Interviewer: A tryptophan sits on a strand of our target, a Peptidase A2 domain-containing protein, at the site facing a 66-residue minibinder.

The target sequence is MQATVGAIESGDFVRLRLLVDTGASFTILPIQVLKDLGYDIHNPLRRQEIFTGQGRIYAPVVRTSWFNCVGQLIENFEIIAHDIPSPLRLDGLLGMDFLCPFRAVISVSSAEIRYQRR

The starting binder is QPVILPLVILRQIKDGNYVIEYKGKIYEAERFDTKDVRYVWVHGGYVYLFDKDKNAISSVRAKLIQ

Predicted structure:
Amino acid sequence: MQATVGAIESGDFVRLRLLVDTGASFTILPIQVLKDLGYDIHNPLRRQEIFTGQGRIYAPVVRTSWFNCVGQLIENFEIIAHDIPSPLRLDGLLGMDFLCPFRAVISVSSAEIRYQRR
Amino acid sequence: QPVILPLVILRQIKDGNYVIEYKGKIYEAERFDTKDVRYVWVHGGYVYLFDKDKNAISSVRAKLIQ
């Protein structure tokens, strides 16, 4: 799934390939990507408990200027900055914090995602 | 709510910049390649350019002129 996250103070943005993960509560992007976009990982909005293969950790949350996936553009989207093991060509996780509010429809037979607005 | 809208170019001015319309307002945007651009979002002094699949492809500086 292709997604885009905008820089904090410029017109710059980064394209990312995310794993759609309905078992993940939060969207997670790589630390270095967010730092390159100007987000201060050392002064986060808060730290969020997440469970990894290394056990429980607290990861920084940054409020991104904007985030876009499947044509759903969100200002001030909160993203966990954490490096996770991922398959080749995948940069992070697209979690339920995005999928749920947009009422995403996942088709396992066609491997596609659609969304509905209320 | 941010809204990605179809690109509307009103004219091109002599320095190559485009005059575009977004949500009833008129902006002067730095020149960009229109080939794959279908939608726009004007935000924070920039116009963000999107392809037919609503993926962001580039951005240029823009300023409100009307």

How do they meet?

Designer: That tryptophan, the target's W66, lies against the binder's W41 and Y48. The binder's P2, I4 and W41 cover the target's L73, while its Y46, Y48 and S59 meet the target loop carrying S10 and G11. Nothing here is measured: all structures and effects on binding are computed. Each round alters the baseline, the best design so far, and only improvements carry forward.

Interviewer: What does S59T do to target engagement?

Designer: The prediction is weaker engagement. Threonine keeps this strand position's hydrogen bond to the target's G11 backbone and adds packing there, but the binder's Y48 loses its bond to target S10 and its contact with F13. The extra methyl may disturb that neighbouring fit.

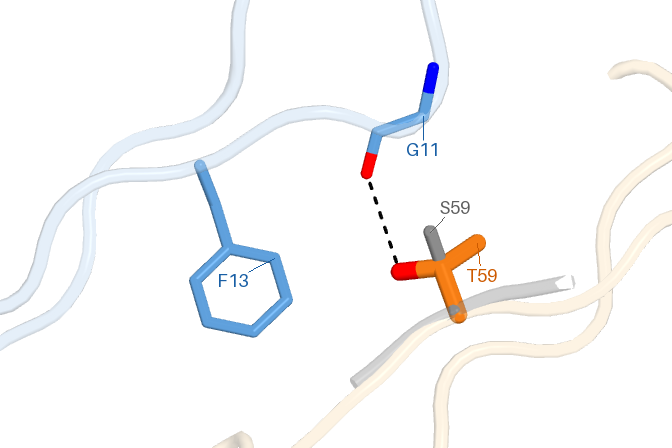
S59T beside target G11 and F13, with the old side chain gray, the new one orange and target residues blue. These views use one predicted model apiece and draw its polar contacts as dashes; the text goes by what most predictions agree on, which may be fewer bonds.

Interviewer: Does Y46F outperform the baseline?

Designer: No, predicted performance is on par. Either ring rests against the target's S10 and G11 from this strand, so the hydroxyl seems dispensable.

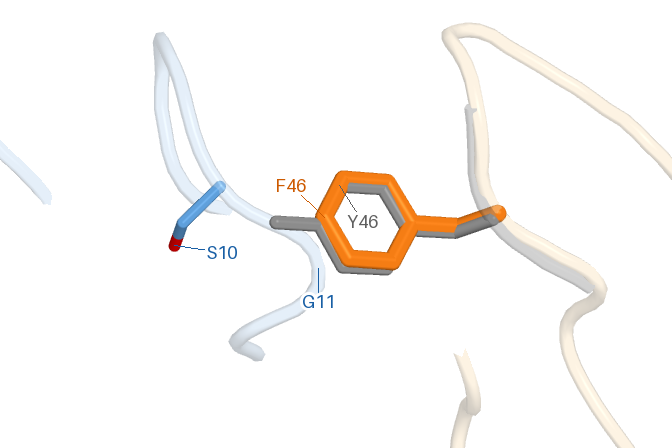
Y46F beside target S10 and G11.

Interviewer: Verdict on K54L?

Designer: Neutral, as modelled. Both residues touch the target's G71, and this loop's hydrogen bond to target N68 comes from the backbone, which leucine supplies equally well.

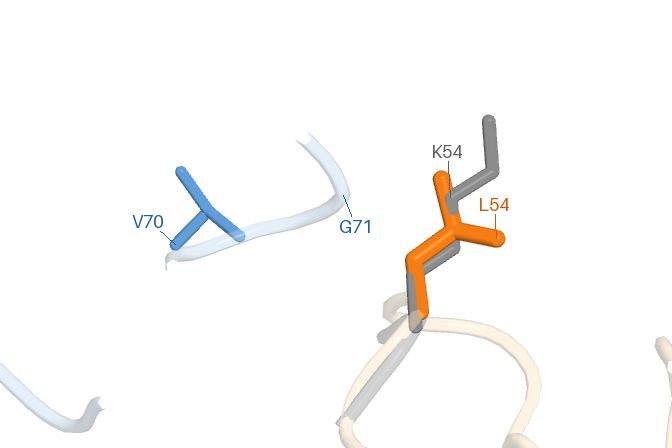
K54L near target V70 and G71.

Interviewer: Would I4V impair recognition of the target, or not?

Designer: Recognition is expected to stay steady. Isoleucine in this loop leans on the target's L73, whereas the shorter valine only grazes it, apparently at little cost.

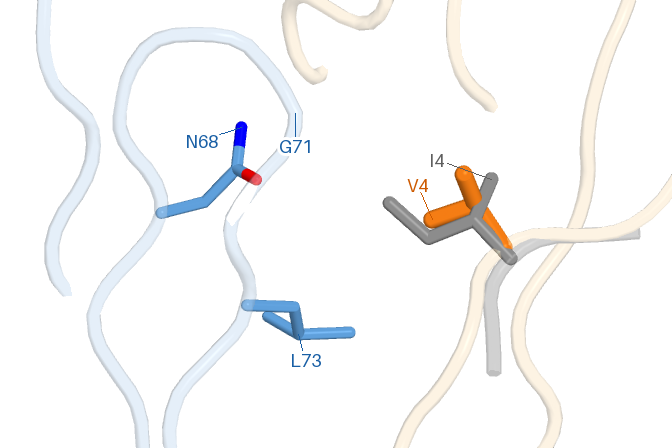
I4V with target N68, G71 and L73.

Interviewer: Does I57E strengthen or weaken the complex?

Designer: It greatly weakens the predicted complex. The strand's isoleucine only brushes the target's F13 and R15, and the variant cannot be placed reliably, so contacts don't explain the drop. Glutamate may support the strand less well.

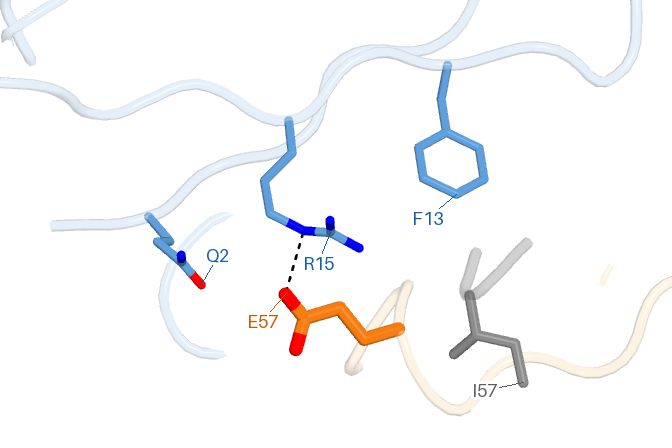
I57E near target Q2, F13 and R15.

Interviewer: Is S59Y predicted to bind more strongly?

Designer: No, it is predicted to bind more weakly. Tyrosine spreads over the target's G11, D12 and F13 and hydrogen-bonds to D12, but gives up serine's bond to the G11 backbone. As with threonine, the binder's Y48 loses its bond to target S10, suggesting that larger residues here unsettle it.

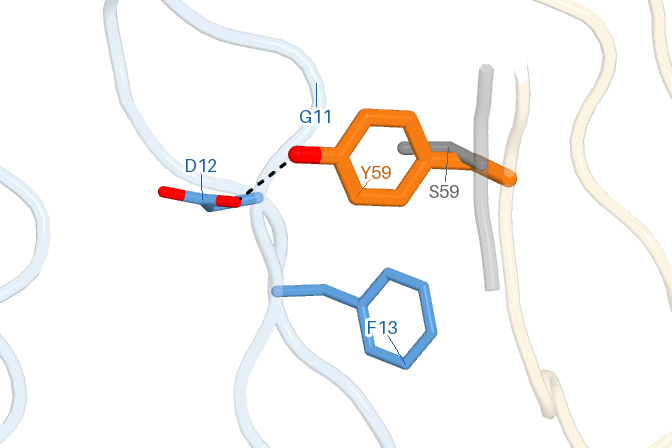
S59Y beside target G11, D12 and F13.

Interviewer: What consequence do you expect from V3P?

Designer: Probably stronger engagement, so it joins the baseline. Valine has no lasting target contact from this loop, while proline settles against the target's L73. The binder's P2 lets go of target L73 and E75, and its I4 reaches target G71. Proline's ring may stiffen the loop in a useful shape.

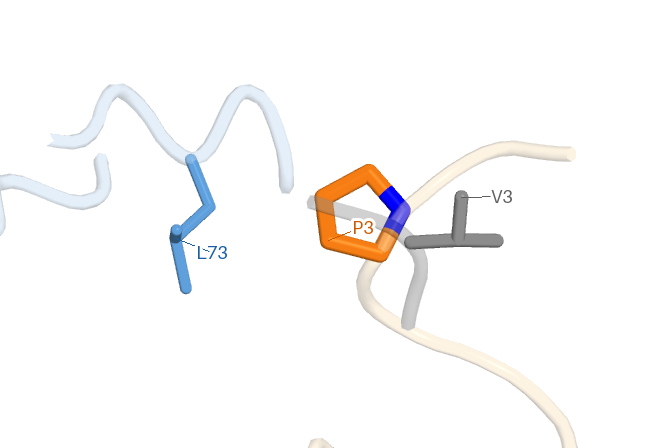
V3P beside target L73.

Interviewer: Is it fair to say W41F outperforms that baseline?

Designer: Yes, it does in the prediction, and it is kept. The smaller ring preserves this strand position's contacts with the target's W66, L73 and E75. The binder's H43 gains a hydrogen bond to target S65 and its S59 nestles against target G11, though its I4 and A56 lose target G71 and T4 respectively. Less bulk may let the neighbours seat better.

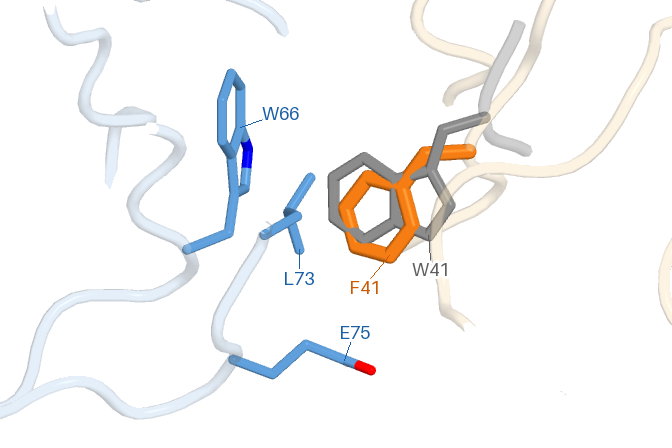
W41F with target W66, L73 and E75.

Interviewer: Your verdict on H43K?

Designer: Beneficial, as computed, and carried forward. Histidine on this strand hydrogen-bonds to the target's S65 and E75. Lysine bonds to the S65 backbone and to N76, and lies along E75, forming a salt bridge with it. The binder's F50 also meets target L73. A long, positive side chain seems well matched to this acidic, polar spot.

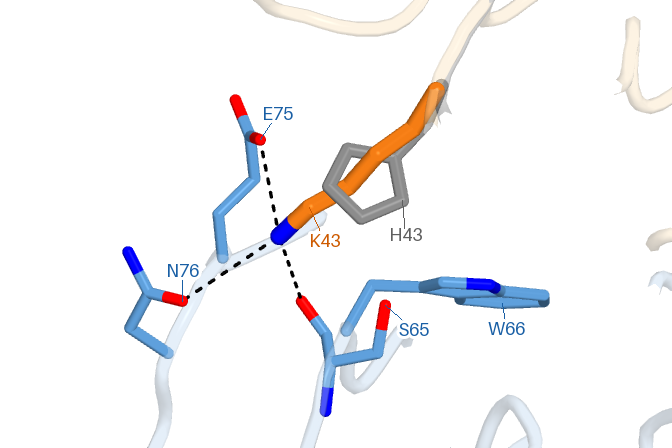
H43K among target S65, W66, E75 and N76.

Interviewer: True or false: K43E would impair recognition?

Designer: True, predicted recognition is severely impaired. No dependable bound arrangement emerges. Glutamate cannot replace lysine's salt bridge and would probably repel the target's E75.

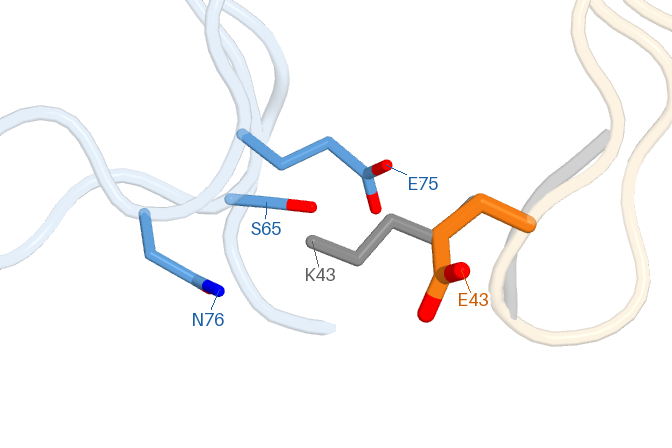
K43E laid onto the earlier design's pose, near target S65, E75 and N76.

Interviewer: Does L5Q strengthen or weaken the complex?

Designer: Neither, by prediction. This loop position makes no consistent target contact as leucine or glutamine.

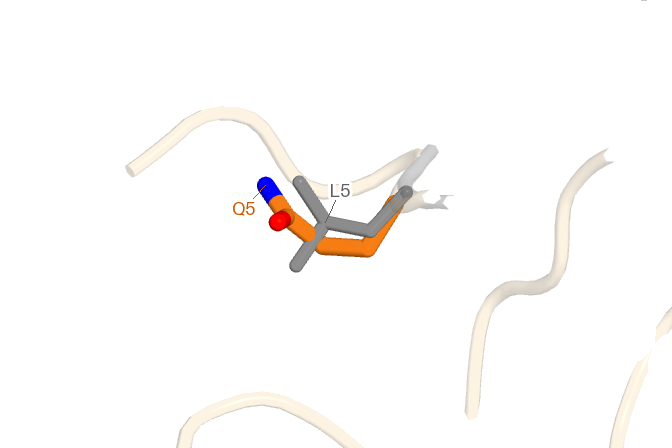
L5Q, with no target residue close enough to draw.

Interviewer: Is S58T expected to bind more strongly?

Designer: No, modelled binding is comparable. Both small side chains merely skim the target's F13 from their strand, so the added methyl seems to matter little.

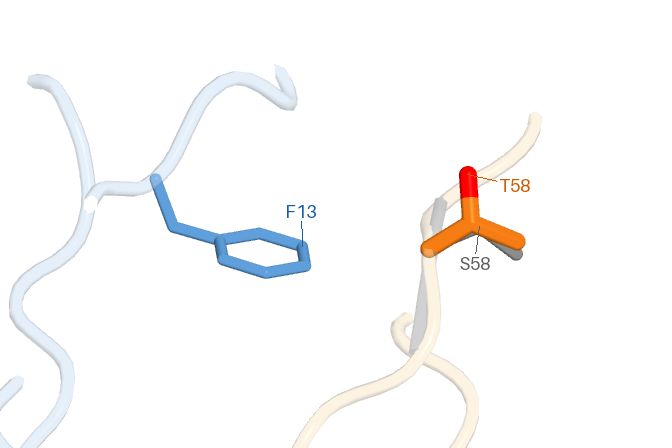
S58T near target F13.

Interviewer: Predict the consequence of I4E.

Designer: Much weaker engagement is expected. Isoleucine's packing against the target's L73 gives way to faint contact with G71 and L73, although the binder's F50 picks up target W66. Since valine loosens the same contact harmlessly in an earlier baseline, the likelier problem is a charge beside a hydrophobic patch.

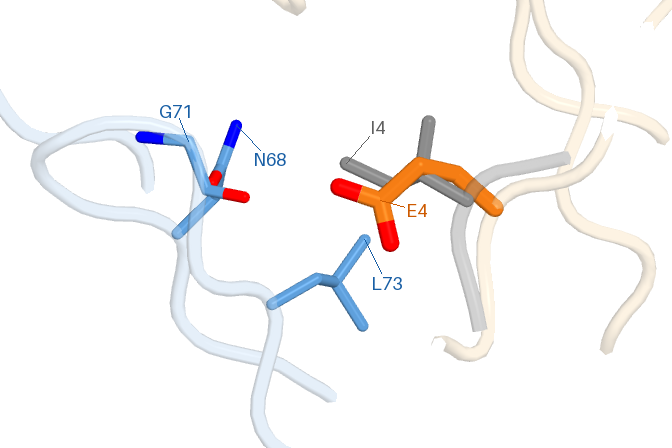
I4E with target N68, G71 and L73.

Interviewer: Does A56W outperform the baseline?

Designer: No, it is predicted to underperform by a wide margin. This loop alanine tucks against the target's F13 while its backbone bonds to R15. With tryptophan, the binder's placement becomes uncertain, plausibly because the large ring has no room.

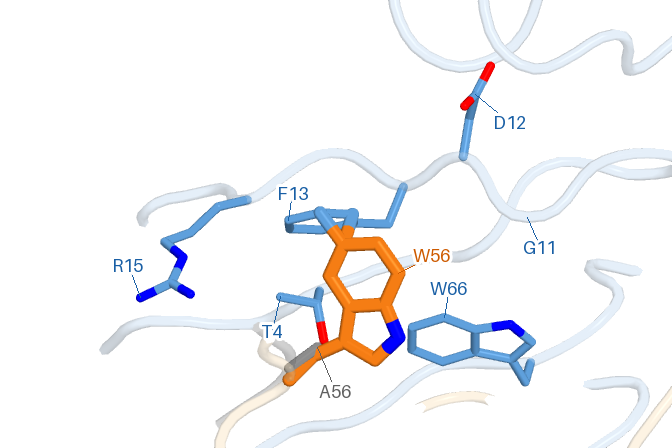
A56W among target T4, F13, R15 and W66.

Interviewer: And the verdict on V8N?

Designer: Beneficial in the prediction, so it enters the baseline. Neither residue holds a target contact from this loop, which leaves the gain unexplained.

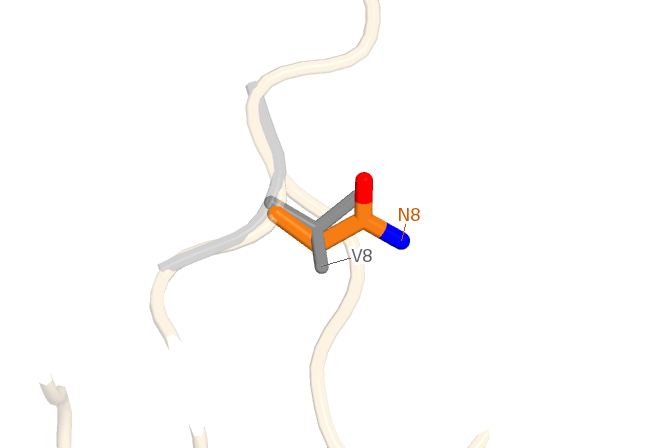
V8N, with no target residue close enough to draw.

Interviewer: True or false: I57M would impair recognition?

Designer: False, computed recognition holds steady. Methionine, like isoleucine, hardly reaches the target's F13. Set against glutamate, it suggests that hydrophobic character matters more here than exact shape.

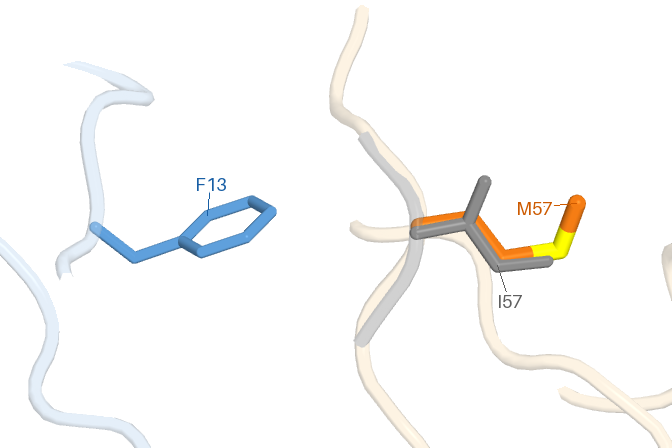
I57M near target F13.

Interviewer: Does F41N make the complex stronger or weaker?

Designer: Far weaker, as modelled. Asparagine hydrogen-bonds to the target's E75 but abandons the ring's packing across W66, L73 and E75. The binder's K43 loses its salt bridge and its bond to the target's S65 backbone. New packing by binder P3 on target E75, and by K43 on S65, doesn't compensate. The ring probably both covers the hydrophobic patch and helps position the lysine.

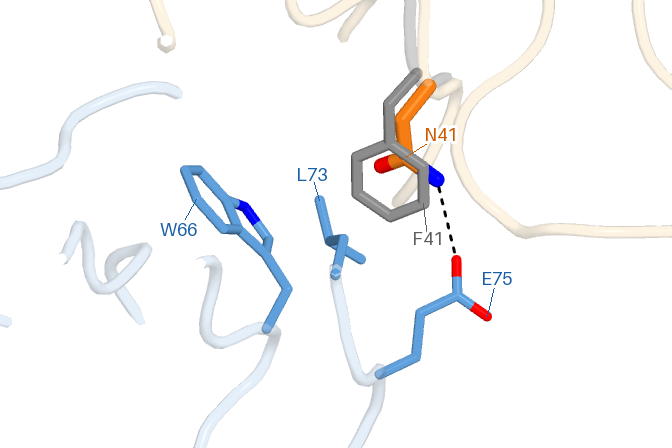
F41N with target W66, L73 and E75.

Interviewer: Is Y48R predicted to bind more strongly?

Designer: No, predicted binding is weaker. Arginine on this strand retains the bond to the target's S10 backbone and the contact with W66, but loses G11 and F13. Tyrosine's flat ring seems to fill that surface better than a flexible, charged chain.

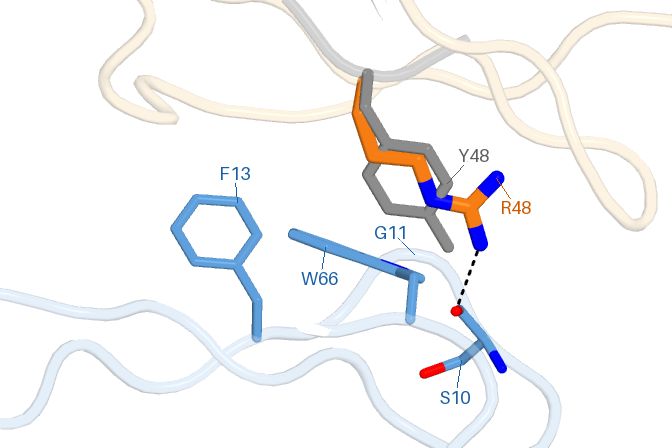
Y48R among target S10, G11, F13 and W66.

Interviewer: What does Y46F do to engagement on the present baseline?

Designer: The prediction is again no real change, so tyrosine stays. Both rings still lie against the target's S10 and G11.

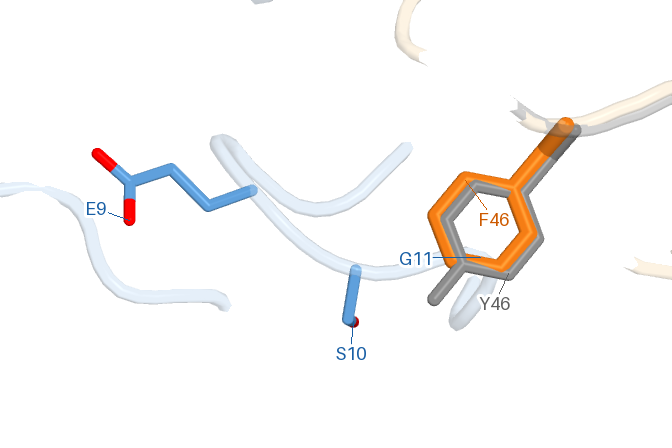
Y46F beside target E9, S10 and G11.

Interviewer: Which design comes out best overall?

Designer: The one carrying V3P+V8N+W41F+H43K. It ranks far above the start in predicted binding, with a confidently modelled interface.

Its sequence is QPPILPLNILRQIKDGNYVIEYKGKIYEAERFDTKDVRYVFVKGGYVYLFDKDKNAISSVRAKLIQ

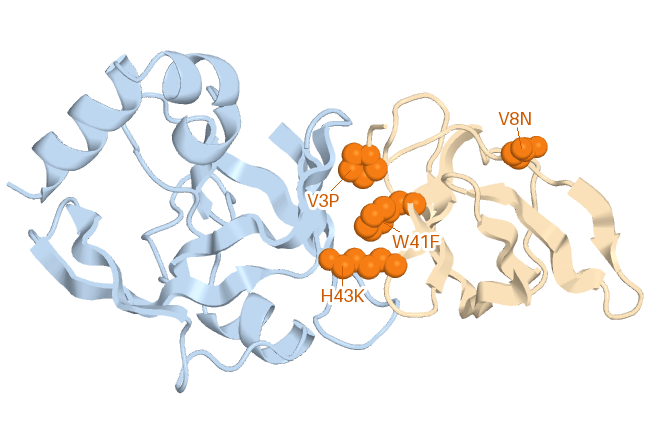
The whole final complex, target pale blue and binder pale orange, with side chains that differ from the start as orange spheres.

Interviewer: What does this target want from a binder?

Designer: The predictions favor an aromatic centre: phenylalanine at binder position 41 over the target's W66 and L73, and tyrosine at 48 spanning target G11, F13 and W66 while bonding to the S10 backbone. Beside that centre, they favor lysine at binder position 43 to pair with the target's E75, and proline at 3 with a hydrophobic residue at 4 next to target L73.

Small residues suit the close approaches, with alanine at binder position 56 and serine at 59. Position 46 accepts either tyrosine or phenylalanine, and 54, which bonds through its backbone, accepts lysine or leucine. Asparagine at 8 is favored for no reason visible at the interface.

The binder replacements to avoid, on these predictions, are negative charge at 4, 43 or 57, added bulk at 56 or 59, and polar or charged side chains in place of the rings at 41 and 48.